# Side-chain replacements in a nanobody against a Corynebacterium DUF2795 protein

A phenylalanine on a loop, with two prolines close by, marks this site on a DUF2795 domain-containing protein from Corynebacterium. Beside that nonpolar patch runs a helix rich in aspartate and glutamate.

Target sequence: MTDVYQEYEWLDAVLPPSVYRDVAEQDYAAGEPESAIANLLEDALEEGAVTPEIVQRLKREYSSDPFIGPVIEICERKLAAGELS

Starting nanobody: QVQLVESGGGMVQPGGSLRLSCAASGFTISKALMSWVRRAPGKGPEWVSTIFRYQGFTSYAESVEGRFTISRDNAKNTLYLQMNSLKPEDTALYYCAKDGPSFFGGGGGYWGQGTQVTVSS

Here is the predicted structure of the unmutated complex.
């Protein structure tokens, strides 16, 4: 089982530098890694940088998280509609 | 300094409606993940609803979906929860929260003192 801080660090590492980090980094530094992942994923959505591989990985352990889970669902809807790359 | 002040609670009969408000200061609510959380008597905190930054998408707990609507007014920096078709099990102290409230096991979050909703026949 991956530590939620390690999951944030993975997500940060795989997303392109064009994705905003300011909100997510504030949450991470404040010890709020679940919110940090949710916010980083939202900023990735804004840039069209969410991939099926990212969603599939997060879904394995975070689909029930009250902050990450709903963003995963948004990503899934956008991917199914062909609105992400 | 971040402050959140909930209001709009009260007593209603089953089937009634209430609109809760959360006045925010010290930050811009449209730039934050905002949630409503409730605590029923003798129970722990229960997540109710979240409004996201991305396109104003919303999410709801299964127990309130279809009955409650979260929204925000960016000009007033205020979060709302419209509660319709209220049931006795909705009786609780309702809080608004910025980011990840600590009672979900996340890090520190911000919430107010809450506003009481009581649904009784």
């Amino acid at each position: 089982m991956t530590d939620v801080y390690q999951e944030y660090e993975w997500l940060d590492a795989v997303l392109p530098p064009s994705v905003y980090r300011d909100v997510a980094e504030q949450d991470y530094a404040a010890g709020e890694p679940e919110s940090a992942i949710a916010n980083l994923l939202e900023d990735a959505l804004e840039e069209g940088a969410v991939t099926p591989e990212i969603v599939q990985r997060l879904k394995r352990e975070y689909s029930s998280d009250p902050f990450i889970g709903p963003v995963i669902e948004i990503c899934e809807r956008k991917l199914a509609a062909g609105e992400l790359s | 300094q971040v402050q959140l002040v909930e209001s709009g609670g009260g007593m209603v009969q089953p089937g009634g409606s209430l609109r809760l408000s959360c006045a925010a200061s010290g930050f811009t609510i449209s730039k934050a993940l905002m949630s409503w959380v409730r605590r029923a008597p003798g129970k722990g905190p229960e997540w109710v609803s979240t409004i996201f930054r991305y396109q104003g998408f919303t999410s709801y707990a299964e127990s309130v979906e279809g009955r409650f609507t979260i929204s925000r007014d960016n000009a007033k920096n205020t979060l709302y929860l419209q509660m319709n078709s209220l049931k006795p099990e909705d009786t609780a102290l309702y809080y608004c929260a910025k980011d990840g409230p600590s009672f979900f096991g996340g890090g520190g979050g911000y919430w107010g003192q809450g506003t009481q909703v009581t649904v009784s026949s």

Residues are numbered sequentially along each chain, without an antibody numbering scheme. All structures and effects on binding were computed, and none was measured.

In the starting model, nanobody L33 and P101 rested on the phenylalanine, target F67. From CDR2, F52 lay against target E42, P70 and V71, while R53 and Y54 met the acidic helix. The starting nanobody was the first running best.

## 1. S35R

S35R, in the nanobody's CDR1, was computed to be unfavorable. The serine had only grazed target F67, and the variant could not be placed reliably. A long, charged side chain may have been hard to fit beside that ring.

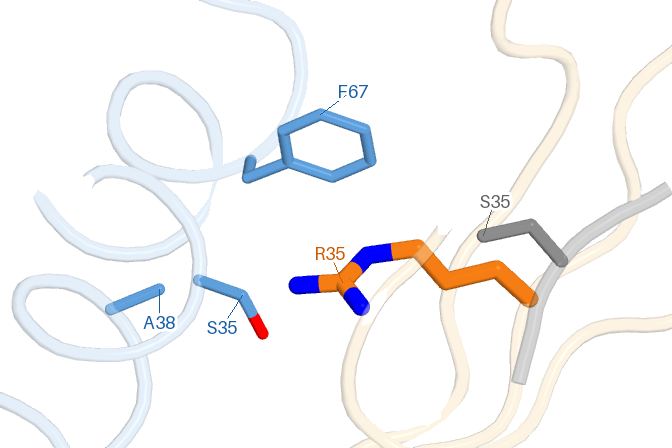
S35R near target S35, A38 and F67, with the old side chain gray, the new one orange and target residues blue. Throughout, dashed lines are the polar contacts of just the one model drawn; the text follows the consensus of the predictions, so the two can differ.

## 2. R53Y/G107T

Predicted affinity fell with R53Y/G107T. In CDR2, R53 had hydrogen-bonded to target N39 and formed a salt bridge with target D43. In CDR3, G107 had shared a backbone hydrogen bond with target G31. No dependable pose emerged, and this design alone could not separate the two replacements.

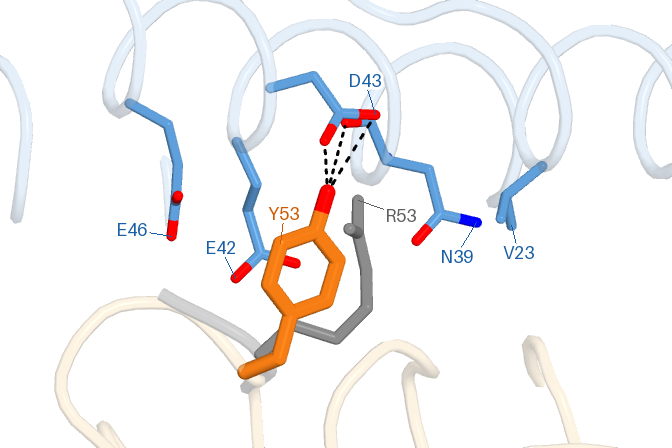
R53Y with target N39, E42 and D43.

## 3. S59L

The CDR2 replacement S59L underperformed in silico. Serine had sat against target P70, where the larger leucine perhaps lacked room, although the new complex was too uncertain to show this.

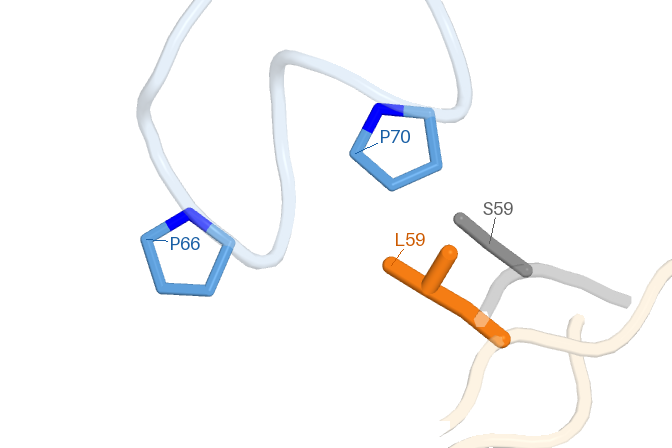
S59L beside target P66 and P70.

## 4. L33I/D99H

L33I/D99H brought a predicted loss. L33 in CDR1 had touched target F67, and D99 in CDR3 had lain near the like-charged target D27. Removing that repulsion might have been expected to help, and without a trustworthy pose the contacts left the result unexplained.

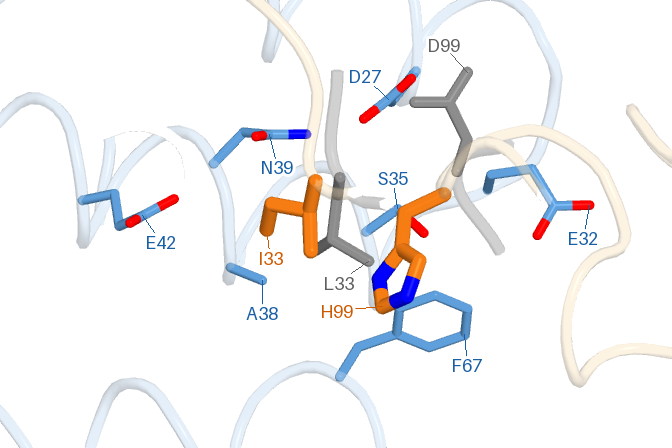
L33I and D99H with target D27, N39 and F67.

## 5. F52M/R53K

Together, F52M and R53K were predicted to be harmful. The pair removed the ring lying on target P70 and V71 and the arginine facing target N39 and D43. Lysine keeps the positive charge but lacks arginine's broad, flat array of hydrogen-bond donors. Either change could have mattered, and the binding mode was unresolved.

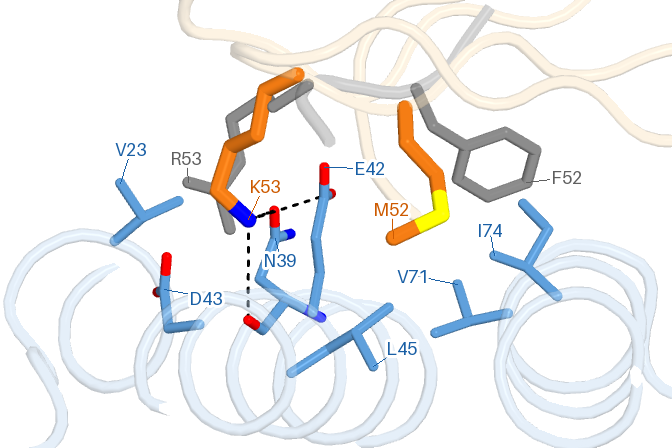
F52M and R53K with target N39, E42, D43 and V71.

## 6. Y54I

With Y54I, predicted affinity dropped. This CDR2 tyrosine had spread across target E42, L45, E46, I74 and K78. The shorter isoleucine probably could not cover the same surface, though the model gave it no firm placement.

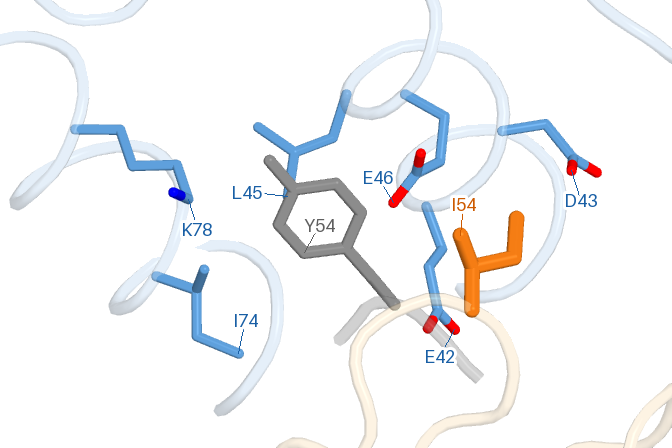
Y54I among target E42, E46, I74 and K78.

## 7. R53Y

On its own, R53Y was computed to be unfavorable, so the loss in design 2 did not require G107T. The pose was again uncertain. Tyrosine is uncharged and cannot reproduce the salt bridge to target D43, a plausible cause.

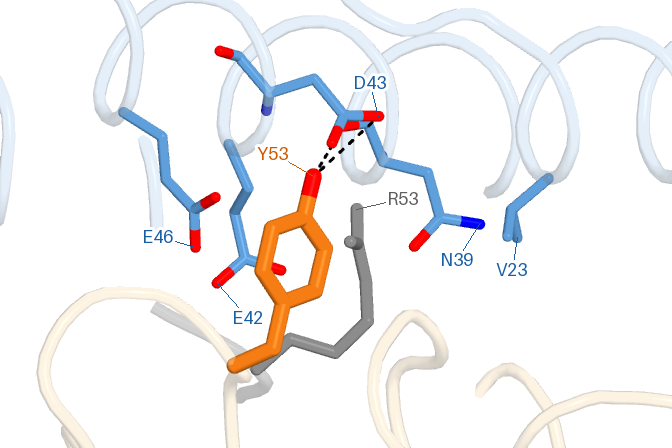
R53Y facing target N39, D43 and E46.

## 8. F52L/R53N

F52L/R53N underperformed the running best in silico. Both CDR2 side chains became smaller, one where it had met target P70 and V71, the other where it had met the acidic helix. With no reliable complex, neither could be singled out.

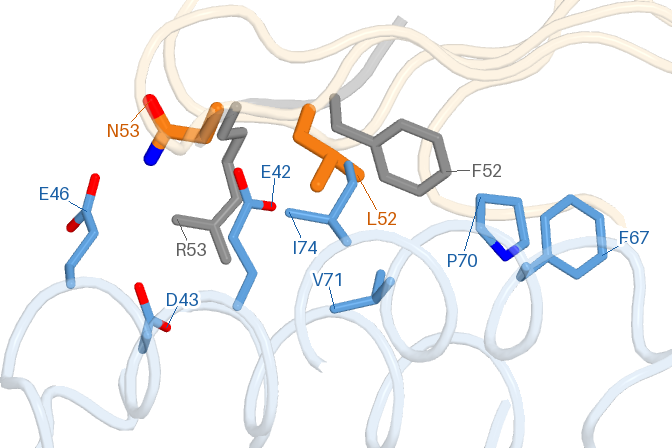
F52L and R53N with target E42, D43, P70 and V71.

## 9. F52Y

F52Y produced a predicted loss. It added only a hydroxyl to the ring that had contacted target E42, P70 and V71. This partly nonpolar spot may not accept extra length or polarity, but no convincing pose was available to check.

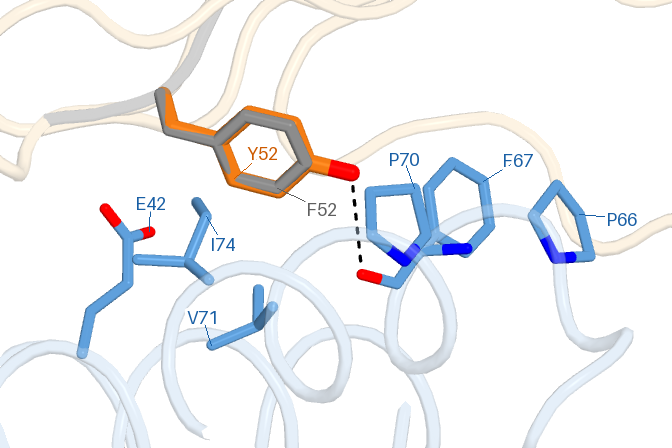
F52Y near target E42, P70 and V71.

## 10. R53N

R53N alone was predicted to be harmful, and its position on the target was ill defined. Asparagine can form hydrogen bonds, but it is short and neutral. Every design lacking R53 had lost ground, suggesting that target N39 and D43 favor arginine's combination of reach, charge and donors. The starting nanobody remained the running best.

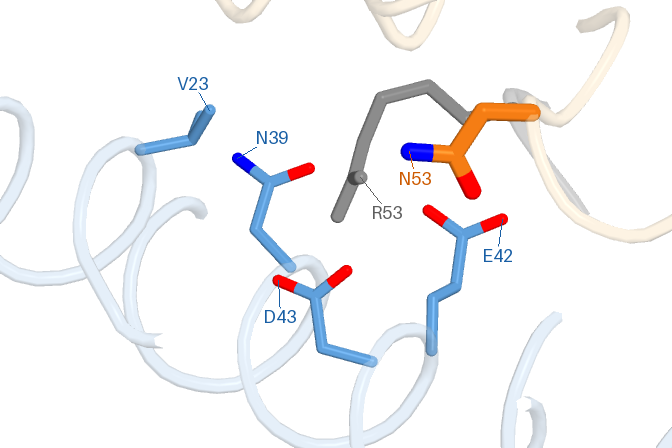
R53N with target N39, E42 and D43.

## 11. L33I/Q55E

L33I/Q55E left predicted affinity essentially unchanged and was not carried forward. Nanobody residue 33 moved from target F67 to A38, N39 and E42. In CDR2, Q55 had scarcely reached target K78, whereas E55 formed a salt bridge with it. Meanwhile, nanobody Y54 lost its packing against target E42. The gains and losses may have cancelled out.

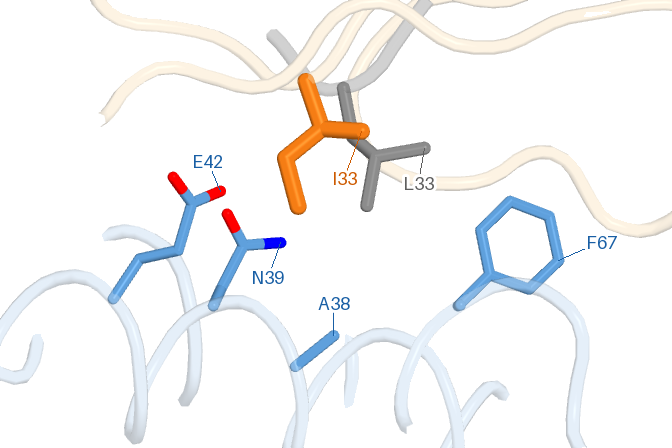
L33I with target A38, N39, E42 and F67.

## 12. D99N

Predicted affinity rose with D99N, which became the running best. Aspartate had held a negative charge near target D27, while the similarly sized, neutral asparagine only brushed target D27 and N39. Relief of repulsion likely outweighed the loss of a backbone hydrogen bond from nanobody G109 to target E32. Histidine had also removed the charge in design 4, but it is bulkier and came with a second replacement.

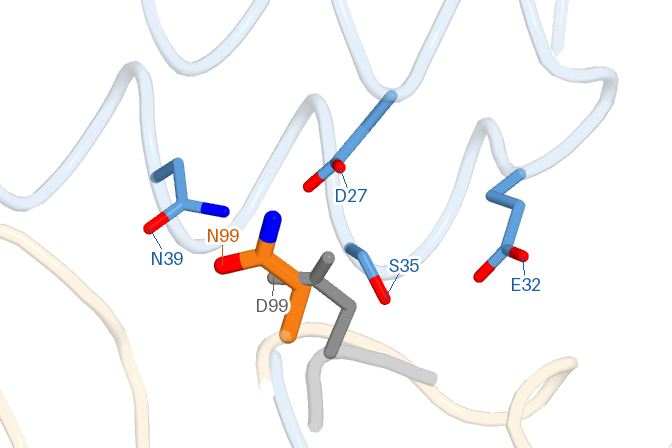
D99N near target D27, E32 and N39.

## 13. F52L

Added to D99N, F52L gave a large predicted gain and was kept. Leucine stayed against target E42 but traded P70 and V71 for I74, and the pose shifted. Nanobody L33 gained contact with target V71, nanobody S35 with target F67, and framework W47 with target P70. Nanobody Y54 left target I74 and K78, and nanobody S102 lost a hydrogen bond to target E32.

A smaller nonpolar side chain may have let its neighbors settle onto the nonpolar patch. In hindsight, R53N was the likelier culprit in design 8, although that design also lacked D99N.

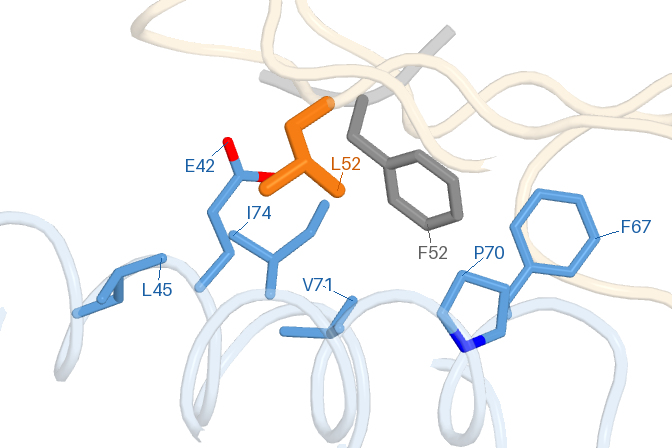
F52L among target E42, P70, V71 and I74.

## 14. F57T

F57T outperformed the running best in silico and joined D99N and F52L. This CDR2 phenylalanine had leaned on target I74 and K78, whereas threonine touched only I74. The contacts alone did not explain the gain, though a small polar residue may suit this partly charged surface better than a ring does.

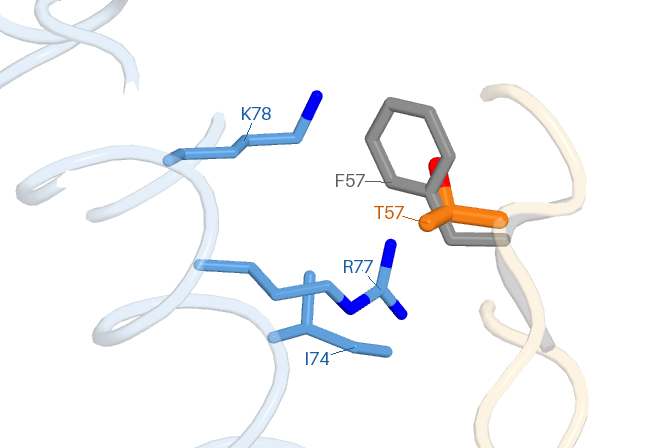
F57T beside target I74, R77 and K78.

## 15. T57Y

T57Y was computed to be unfavorable, so threonine stayed. Tyrosine kept the contact with target I74, added L45 and K78, and hydrogen-bonded to K78. Nanobody S59 and F104 also reached target P70 and P66, respectively. These richer contacts did not account for the loss. Both aromatic residues tried at position 57 ranked below threonine, which suggests a cost to bulk.

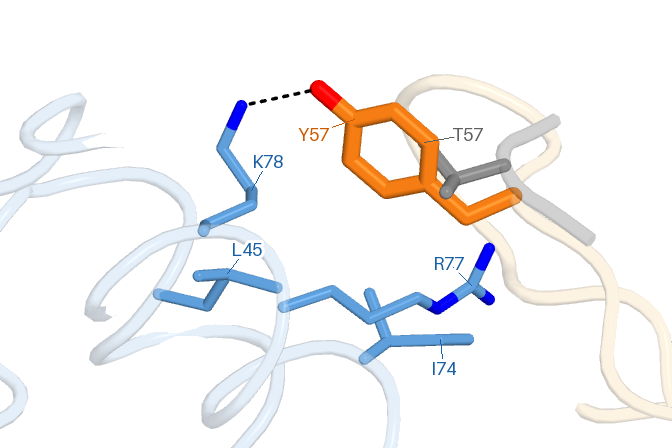
T57Y with target L45, I74 and K78.

## 16. L33I/G100A

L33I/G100A was predicted to be helpful, and both replacements were retained. In CDR1, I33 kept target A38 and F67 while exchanging V71 for N39. In CDR3, A100 preserved the backbone hydrogen bond to target S35 and added packing against target F67, as its extra methyl group might allow.

Nanobody S59 and F104 picked up target P70 and P66, and nanobody N99 switched its hydrogen bond from the backbone of target S35 to target E32. The nanobody's own S35 lost its contacts with target P66 and F67. Better coverage of the nonpolar patch may explain the gain, but neither replacement was tested alone.

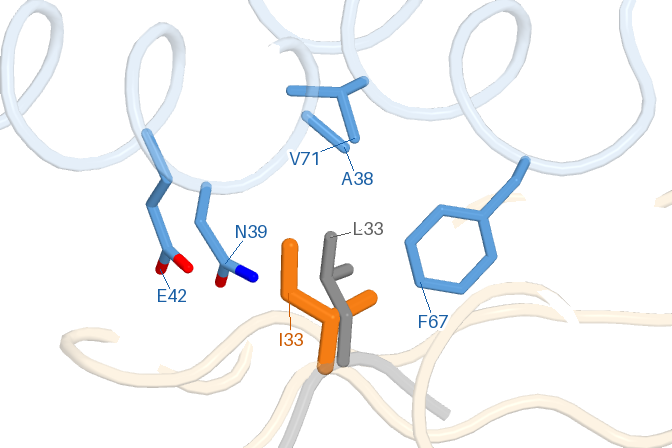
L33I among target A38, N39, F67 and V71.

## The resulting nanobody

Design 16 was the best overall, carrying L33I/F52L/F57T/D99N/G100A. It far outperformed the starting nanobody in silico, and its interface was modelled with confidence.

Final sequence: QVQLVESGGGMVQPGGSLRLSCAASGFTISKAIMSWVRRAPGKGPEWVSTILRYQGTTSYAESVEGRFTISRDNAKNTLYLQMNSLKPEDTALYYCAKNAPSFFGGGGGYWGQGTQVTVSS

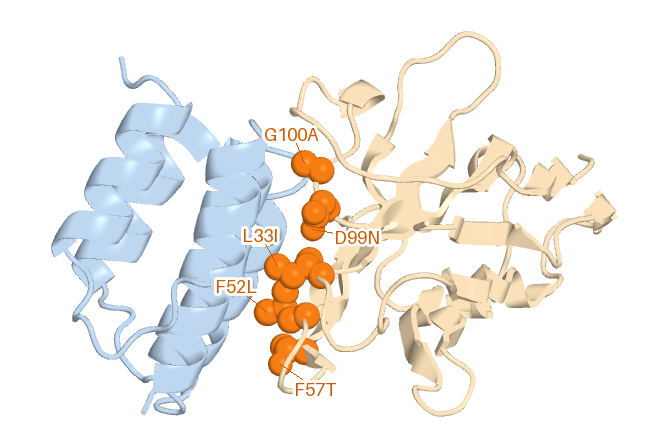
The whole final complex, with the target pale blue, the nanobody pale orange and side chains that differ from the start as orange spheres.

## What this target wants from a binder

Along the acidic helix, the predictions favor arginine at nanobody position 53, which in the final model hydrogen-bonded to target N39 and formed salt bridges with target E42 and D43. They prefer tyrosine to isoleucine at neighboring position 54, and neutral asparagine to aspartate at position 99, which began near target D27.

Over the nonpolar patch, they favor modest size: leucine at position 52 and threonine at 57 against target I74, and serine at 59 against target P70. Isoleucine at 33 and alanine at 100 are supported as a pair around target F67. Framework W47 covered target P66 and P70 but was never varied.

The predictions argue against giving up R53, placing a negative charge beside target D27, using aromatic rings at nanobody positions 52 or 57, and introducing arginine at 35 or leucine at 59.